Side-chain swaps in a nanobody against a Campylobacter lipoprotein

Target, the DUF1425 domain of a putative periplasmic lipoprotein from Campylobacter: MKKLAMFLICAMLFGCAGNSDIVLGDNGYNSNLVSLEAIDRDIVQGINHRFNDLGLLEFQVILKSNSEMDVAYKVIWLDESGFELRNSIDESYKVLRLNANRQISINKLAQDKRAKSFKIYLTTKGL

Starting binder, a 121-residue nanobody (VHH): QVQLQESGGGLVQAGGSLRLSCAASRSLSGFESANWYRQPPGMQRELVATITSRGSAFYADSVKGRFTISRDRARNTVYLQMNSLKPEDTGVYYCNAHTDDPSSDGEEQYWGQGTQVTVSS

Predicted starting complex, target first:
């Protein structure tokens, strides 16, 4: 009952007049894939992911801020059972400069085929 | 800005070998991946091989076992060794790289201008 009502609410929120793949992402935020700390949710415009033609998982997070700011991010890759795959490069925070009202994307590619999902962490803390 | 320059293409008989090179104007150590695409005559560009930042290589099924992607970090160069070439491998081969550090301009991938490979029967 509650899960069904949640689906209906999402459909109504988008006005569902047209078919739209990514608009169902609701300003791009997806708490299963993106964790935000001290960042306005509206900064995340979208997230796309697929397995590419060689069978590797890739994803794109689209960001846009109304003001100039720095954002730190890290990526955790997950296997098919949801366990973290070690990636010392991606699991370390990197800092990205967002220019006011300019769209930018973070694009990531899995290092092996065991990666079946991911989570990206975005924060302004400690900046 | 990164500039990529392909070389090593040419005409070769079926069963022959070619080695393509892709020289980068700066270090590839910050790249998420380096890739080779090809565009056969009258067809769309297709991904052929990927080498990841950790050095793992992946291939399209049509070239697996015949092609080898590799990287020389000291020379900032990515290679594609193509063995047992077939007429179906004919096309323009493009080098591509993805950065893991998107610039303020939004640039996260770069393309070479391509090198022609022609495999005669």
């Amino acid at each position: 009952m509650k899960k069904l009502a949640m689906f209906l609410i999402c459909a109504m929120l988008f006005g569902c007049a047209g078919n739209s793949d990514i608009v169902l992402g609701d300003n791009g935020y997806n708490s299963n894939l993106v964790s935000l700390e001290a960042i306005d949710r509206d900064i995340v415009q979208g997230i796309n992911h697929r397995f590419n033609d060689l069978g590797l998982l890739e994803f794109q997070v689209i960001l846009k801020s109304n003001s100039e700011m720095d954002v730190a991010y890290k990526v955790i890759w997950l296997d098919e059972s949801g366990f973290e795959l070690r990636n010392s490069i991606d699991e370390s925070y990197k800092v990205l400069r967002l220019n006011a009202n300019r769209q930018i994307s973070i694009n990531k590619l899995a290092q092996d085929k065991r990666a079946k999902s991911f989570k990206i962490y975005l924060t302004t803390k400690g900046l | 800005q990164v500039q990529l320059q392909e070389s090593g293409g040419g005409l070769v008989q079926a069963g022959g070998s070619l080695r393509l090179s892709c020289a980068a104007s700066r270090s590839l150590s910050g790249f998420e991946s380096a890739n080779w695409y090809r565009q056969p005559p009258g067809m769309q560009r297709e991904l052929v091989a990927t080498i990841t930042s950790r050095g793992s290589a992946f291939y399209a099924d049509s070239v697996k076992g015949r092609f080898t992607i590799s990287r020389d970090r000291a020379r900032n160069t990515v290679y594609l060794q193509m063995n047992s070439l077939k007429p179906e491998d004919t096309g323009v081969y493009y080098c591509n790289a993805h950065t893991d550090d998107p610039s303020s301009d939004g640039e996260e991938q770069y393309w070479g201008q391509g090198t022609q490979v022609t495999v005669s029967s």

Residues are numbered sequentially along each chain, not by an antibody scheme. The site spanned target strands and their adjoining loops. In the starting binder, E32 of CDR1 engaged target K108 and L109, while T52, S53 and R54 of CDR2 gathered around target Q111. Binder F58 and framework L47 both lay against target L54, and CDR3 reached target I104, S105 and N107.

All structures and outcomes were computed, not measured. Each candidate carried one swap and was compared with the baseline, the best design up to that point.

D105P in CDR3 was likely a wash. The aspartate had no consistent partner, whereas proline rested on target I104. Binder P102 lost its own contact with I104, so one proline may simply have replaced another there.

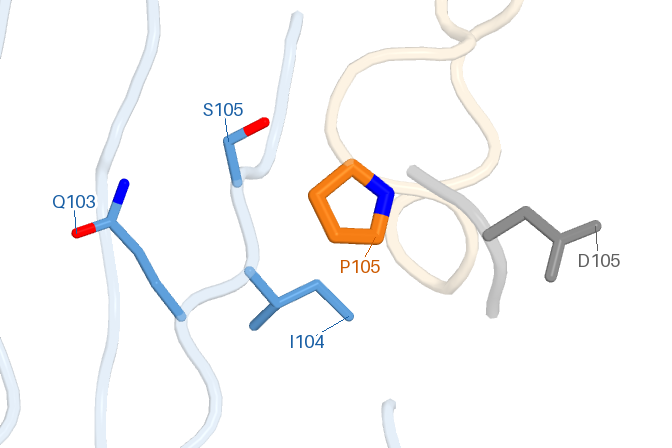
D105P near target Q103, I104 and S105, with the old binder overlaid on the new pose, the old side chain gray, the new one orange and target residues blue. Here and below, any dashes link polar atoms that lie close in one sampled model; the text follows the consensus of the predictions, so the two can differ.

T50F in CDR2 was evaluated for its effect on binding, and the prediction was strongly unfavorable. Threonine had only grazed target L54 and L109, and with phenylalanine the binder could not be placed reliably. The ring probably needed more room than this spot offered.

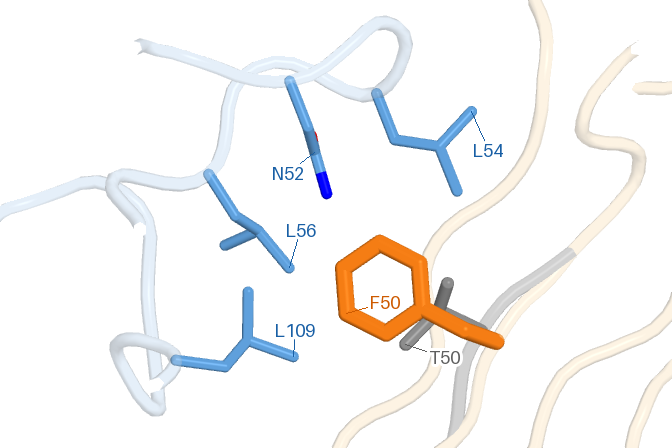
T50F overlaid on the earlier pose, with target N52, L54, L56 and L109.

Checked in silico, F58W in CDR2 looked like a major downgrade. Phenylalanine had lain against target L54, L56 and K113, a largely hydrocarbon surface suited to an aromatic ring. Tryptophan gave no dependable complex, suggesting that its larger ring did not fit.

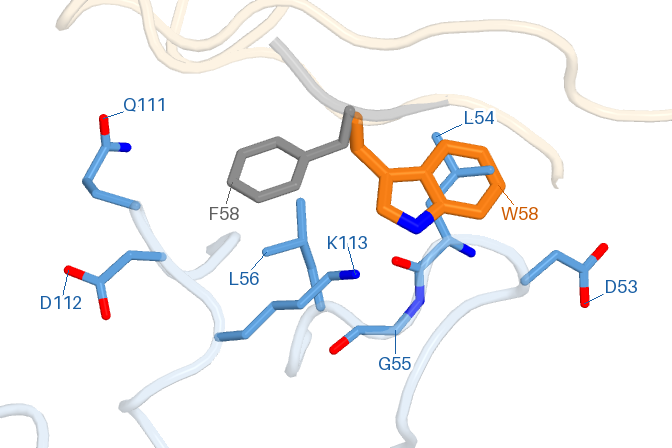
F58W overlaid on the earlier pose, with target L54, L56, Q111 and K113.

With Y59F in CDR2, predicted binding stayed about level with the baseline. Either ring only brushed target L54, so the tyrosine hydroxyl apparently contributed little.

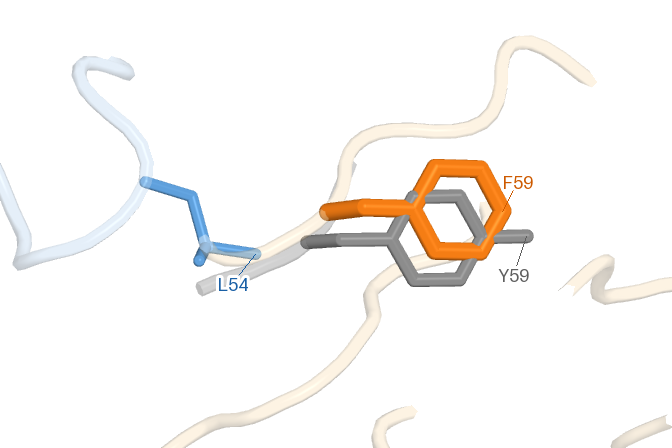
Y59F beside target L54.

E32G in CDR1 was likely a setback. Glutamate had pressed against target K108 and L109, forming a salt bridge with the lysine and a hydrogen bond to the leucine backbone. Glycine gave up all of this and merely skimmed target Q111, which probably explains the decline. Elsewhere, binder P102 gained contact with target I106, and binder D100 came near the similarly charged target D90.

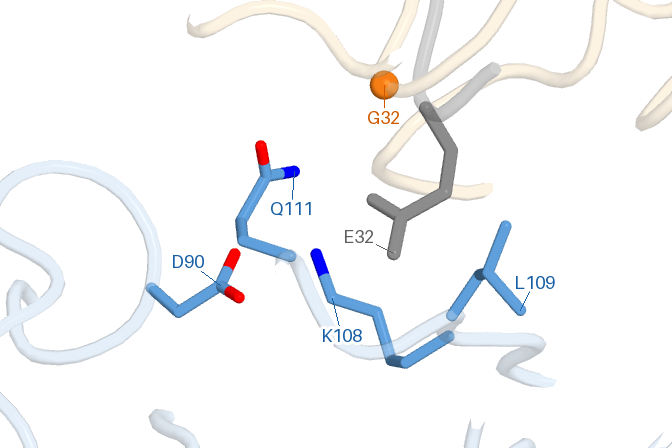
E32G with target D90, K108, L109 and Q111.

For S104K in CDR3, the computed verdict was neutral. Serine had been in marginal contact with target R102, and lysine found no lasting partner, as might be expected at the edge of an interface.

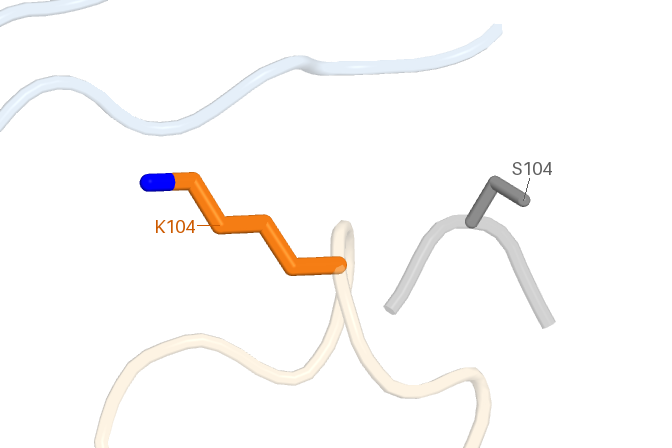
S104K with the old binder overlaid on the new pose and no target residue near enough to draw.

Modelled next, S56H in CDR2 looked like a wash. Serine had scarcely reached target Q111, whereas histidine hydrogen-bonded to its backbone, and binder F58 also came to rest on Q111. These added contacts brought no evident benefit.

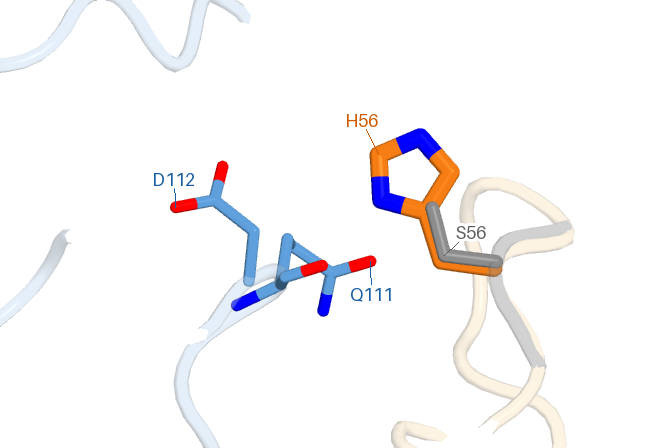
S56H with target Q111 and D112.

D100P in CDR3 left expected binding essentially unchanged. Aspartate had lightly touched target Y73, K94 and K108. With proline, the loop formed a backbone-to-backbone hydrogen bond with target N107, and binder D101 leaned on target L96. The loop seemed able to adjust at little cost or gain.

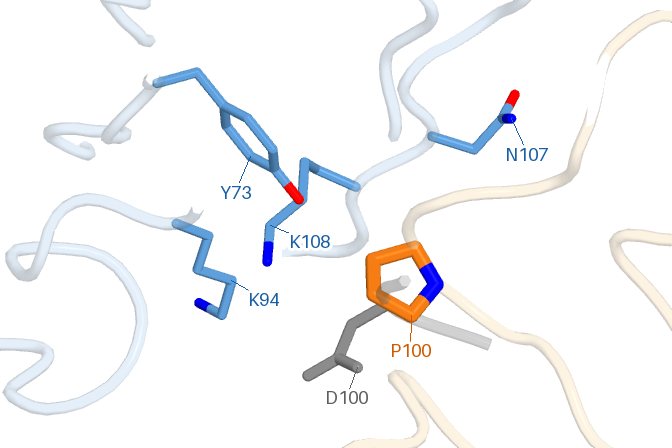
D100P with target Y73, K94, N107 and K108.

E108Y in CDR3 was likely an improvement, and this candidate became the baseline. Glutamate had hydrogen-bonded to target S105 and N107 while lying against N107, and tyrosine kept only the packing. A broad, neutral ring may cover this strand without the cost of stripping water from a charge, although the contacts alone did not explain the gain.

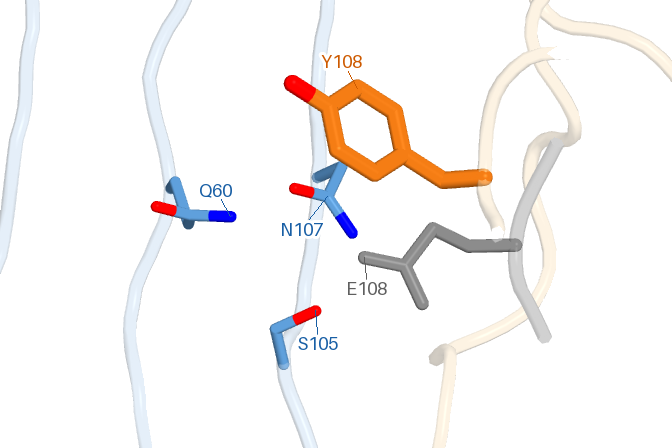
E108Y with target Q60, S105 and N107.

T52L in CDR2 drew a favorable prediction and was carried forward with E108Y. Threonine had touched and hydrogen-bonded to target Q111. Leucine lost the bond but bridged Q111 and target L56, while binder R54 lost its contacts with target I89 and Q111. The new hydrophobic contact plausibly outweighed those losses.

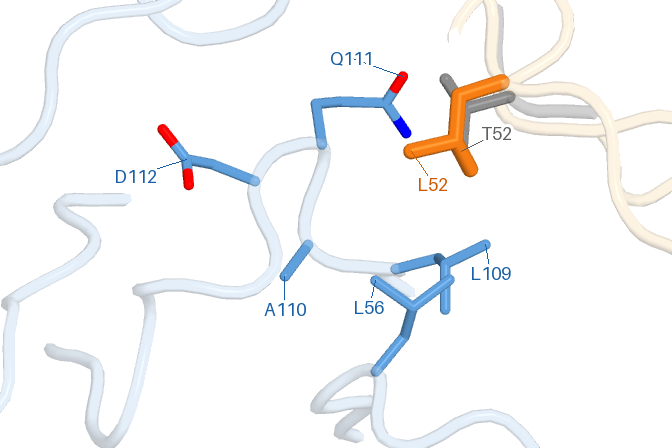
T52L with target L56, L109 and Q111.

In silico, L52Q looked like a severe downgrade. Leucine had fitted against target L56 and Q111, but glutamine left the binder without a credible placement. A polar amide probably made a poor neighbor for the target leucine.

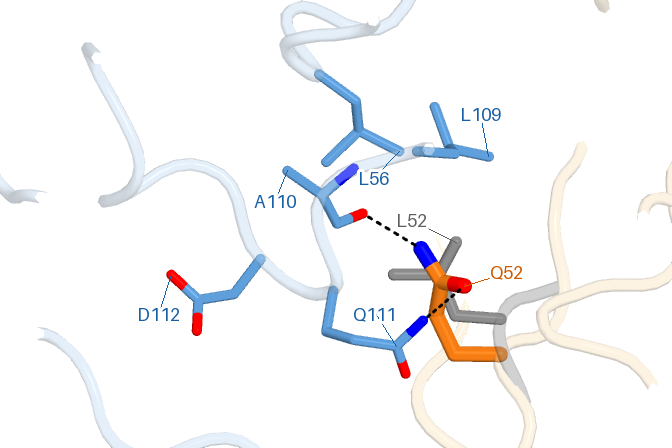
L52Q with target L56, L109 and Q111.

With L52N, predicted binding deteriorated sharply relative to the baseline. The leucine contacts with target L56 and Q111 again gave way to an uncertain complex. That two amides of different length fared so poorly pointed to a preference for a nonpolar side chain.

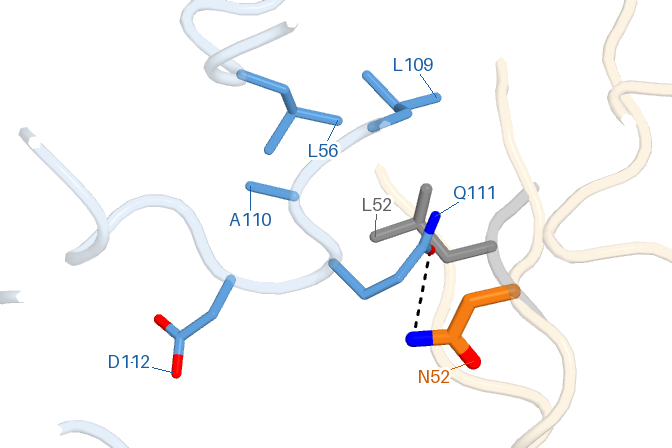
L52N with target L56, L109 and Q111.

T50D was likely a large setback. Threonine had sat just within reach of target L54 and L56, and aspartate yielded no trustworthy arrangement. Burying a charge beside leucines is generally costly. Together with T50F, this suggested that the position needed a small, uncharged residue.

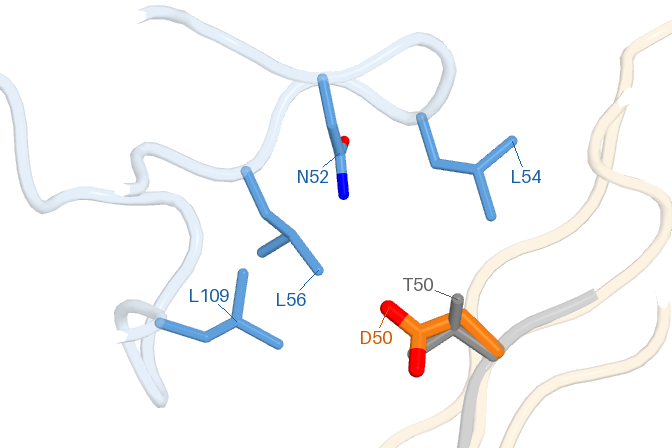
T50D overlaid on the earlier pose, with target N52, L54, L56 and L109.

L52Y was evaluated, and the computed call was strongly unfavorable. Where leucine had nestled against target L56 and Q111, tyrosine produced no convincing fit. Its bulk, its polar hydroxyl or both may have been responsible in a spot that had also disfavored amides.

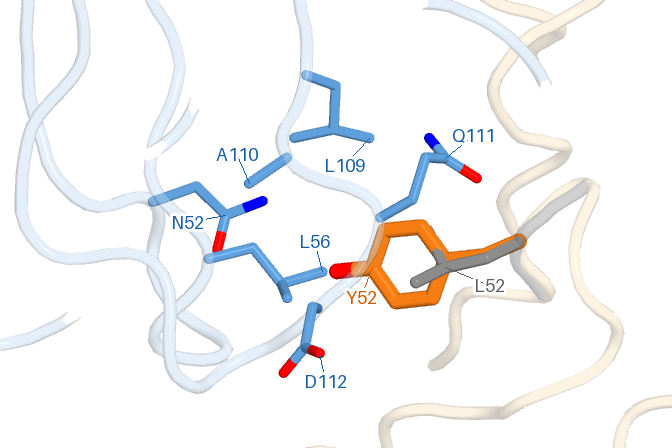
L52Y overlaid on the earlier pose, with target N52, L56, L109 and Q111.

When modelled, P102E in CDR3 looked like a downgrade. Proline rested on target L96 in this baseline, and glutamate kept that contact while adding a hydrogen bond to target Y73. However, binder D100 lost the salt bridge it had by then formed with target K108. The rigid proline may have helped hold the loop in position for that pairing.

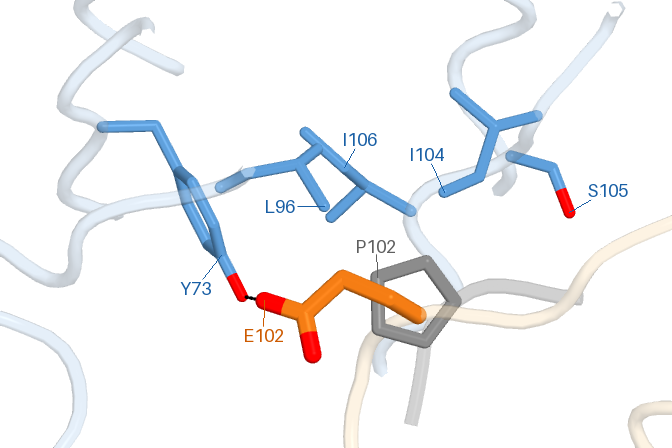
P102E with the old binder overlaid on the new pose, near target Y73, L96 and I104.

With S53N in CDR2, predicted binding improved, and the swap joined the baseline. Serine had hydrogen-bonded to target Q111 through both backbone and side chain. Asparagine kept the backbone bond and reached target I89, while binder H98 gained contact with target K108. The wider packing probably more than repaid the lost bond.

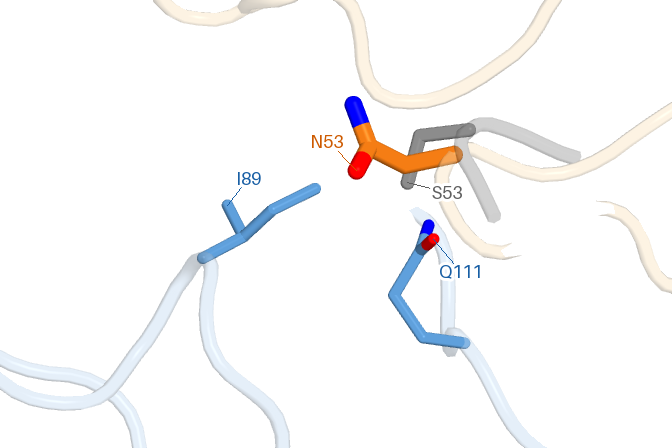
S53N with target I89 and Q111.

N53R was likely a setback. Like asparagine, arginine lay against target I89 and retained the backbone hydrogen bond to target Q111, so the contacts did not account for the difference.

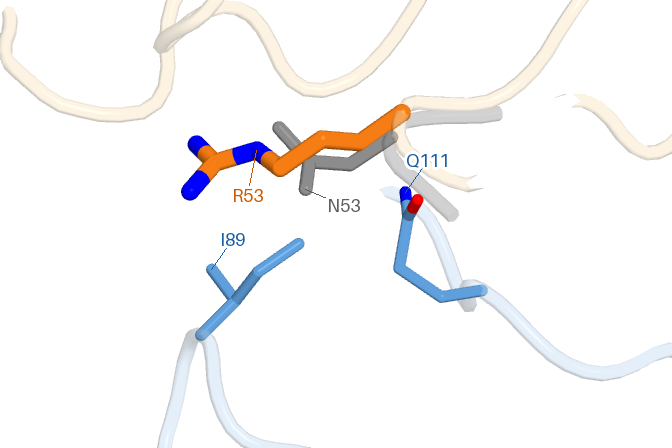
N53R with target I89 and Q111.

The best design combined E108Y, T52L and S53N, had a confidently predicted interface and ranked far above the starting nanobody.

Final sequence: QVQLQESGGGLVQAGGSLRLSCAASRSLSGFESANWYRQPPGMQRELVATILNRGSAFYADSVKGRFTISRDRARNTVYLQMNSLKPEDTGVYYCNAHTDDPSSDGEYQYWGQGTQVTVSS

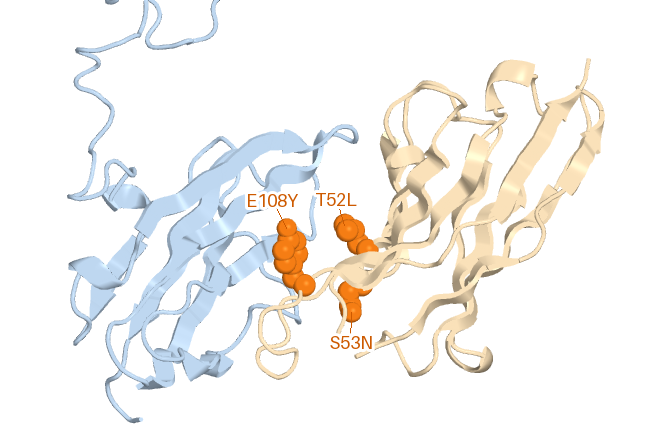
The whole final complex, with the target pale blue, the binder pale orange and the side chains changed by T52L, S53N and E108Y as orange spheres.

Overall, the predictions favored a closely fitted hydrophobic surface over target L54 and L56, supplied by binder L47, L52 and F58, with the small, uncharged T50 alongside. At binder position 53 they preferred asparagine, which reached target I89 while its backbone bonded to Q111. Acidic side chains suited the target lysines: in the final model, binder E32 paired with target K108, and binder D100 with target K94 and K108, although proline had earlier been tolerated at position 100. The rest of the CDR3 interface comprised H98 on target N107 and K108, P102 on target K94 to L96, and Y108 on target N107.

The predictions weighed most heavily against added bulk or ill-placed polarity in the binder's CDR2, namely phenylalanine or aspartate at 50, an amide or tyrosine at 52, and tryptophan at 58. They also disfavored glycine at 32, arginine at 53 and glutamate at 102, while the swaps tried at 56, 59, 104 and 105 mattered little. On this surface, well-fitted packing appeared to count for more than extra hydrogen bonds.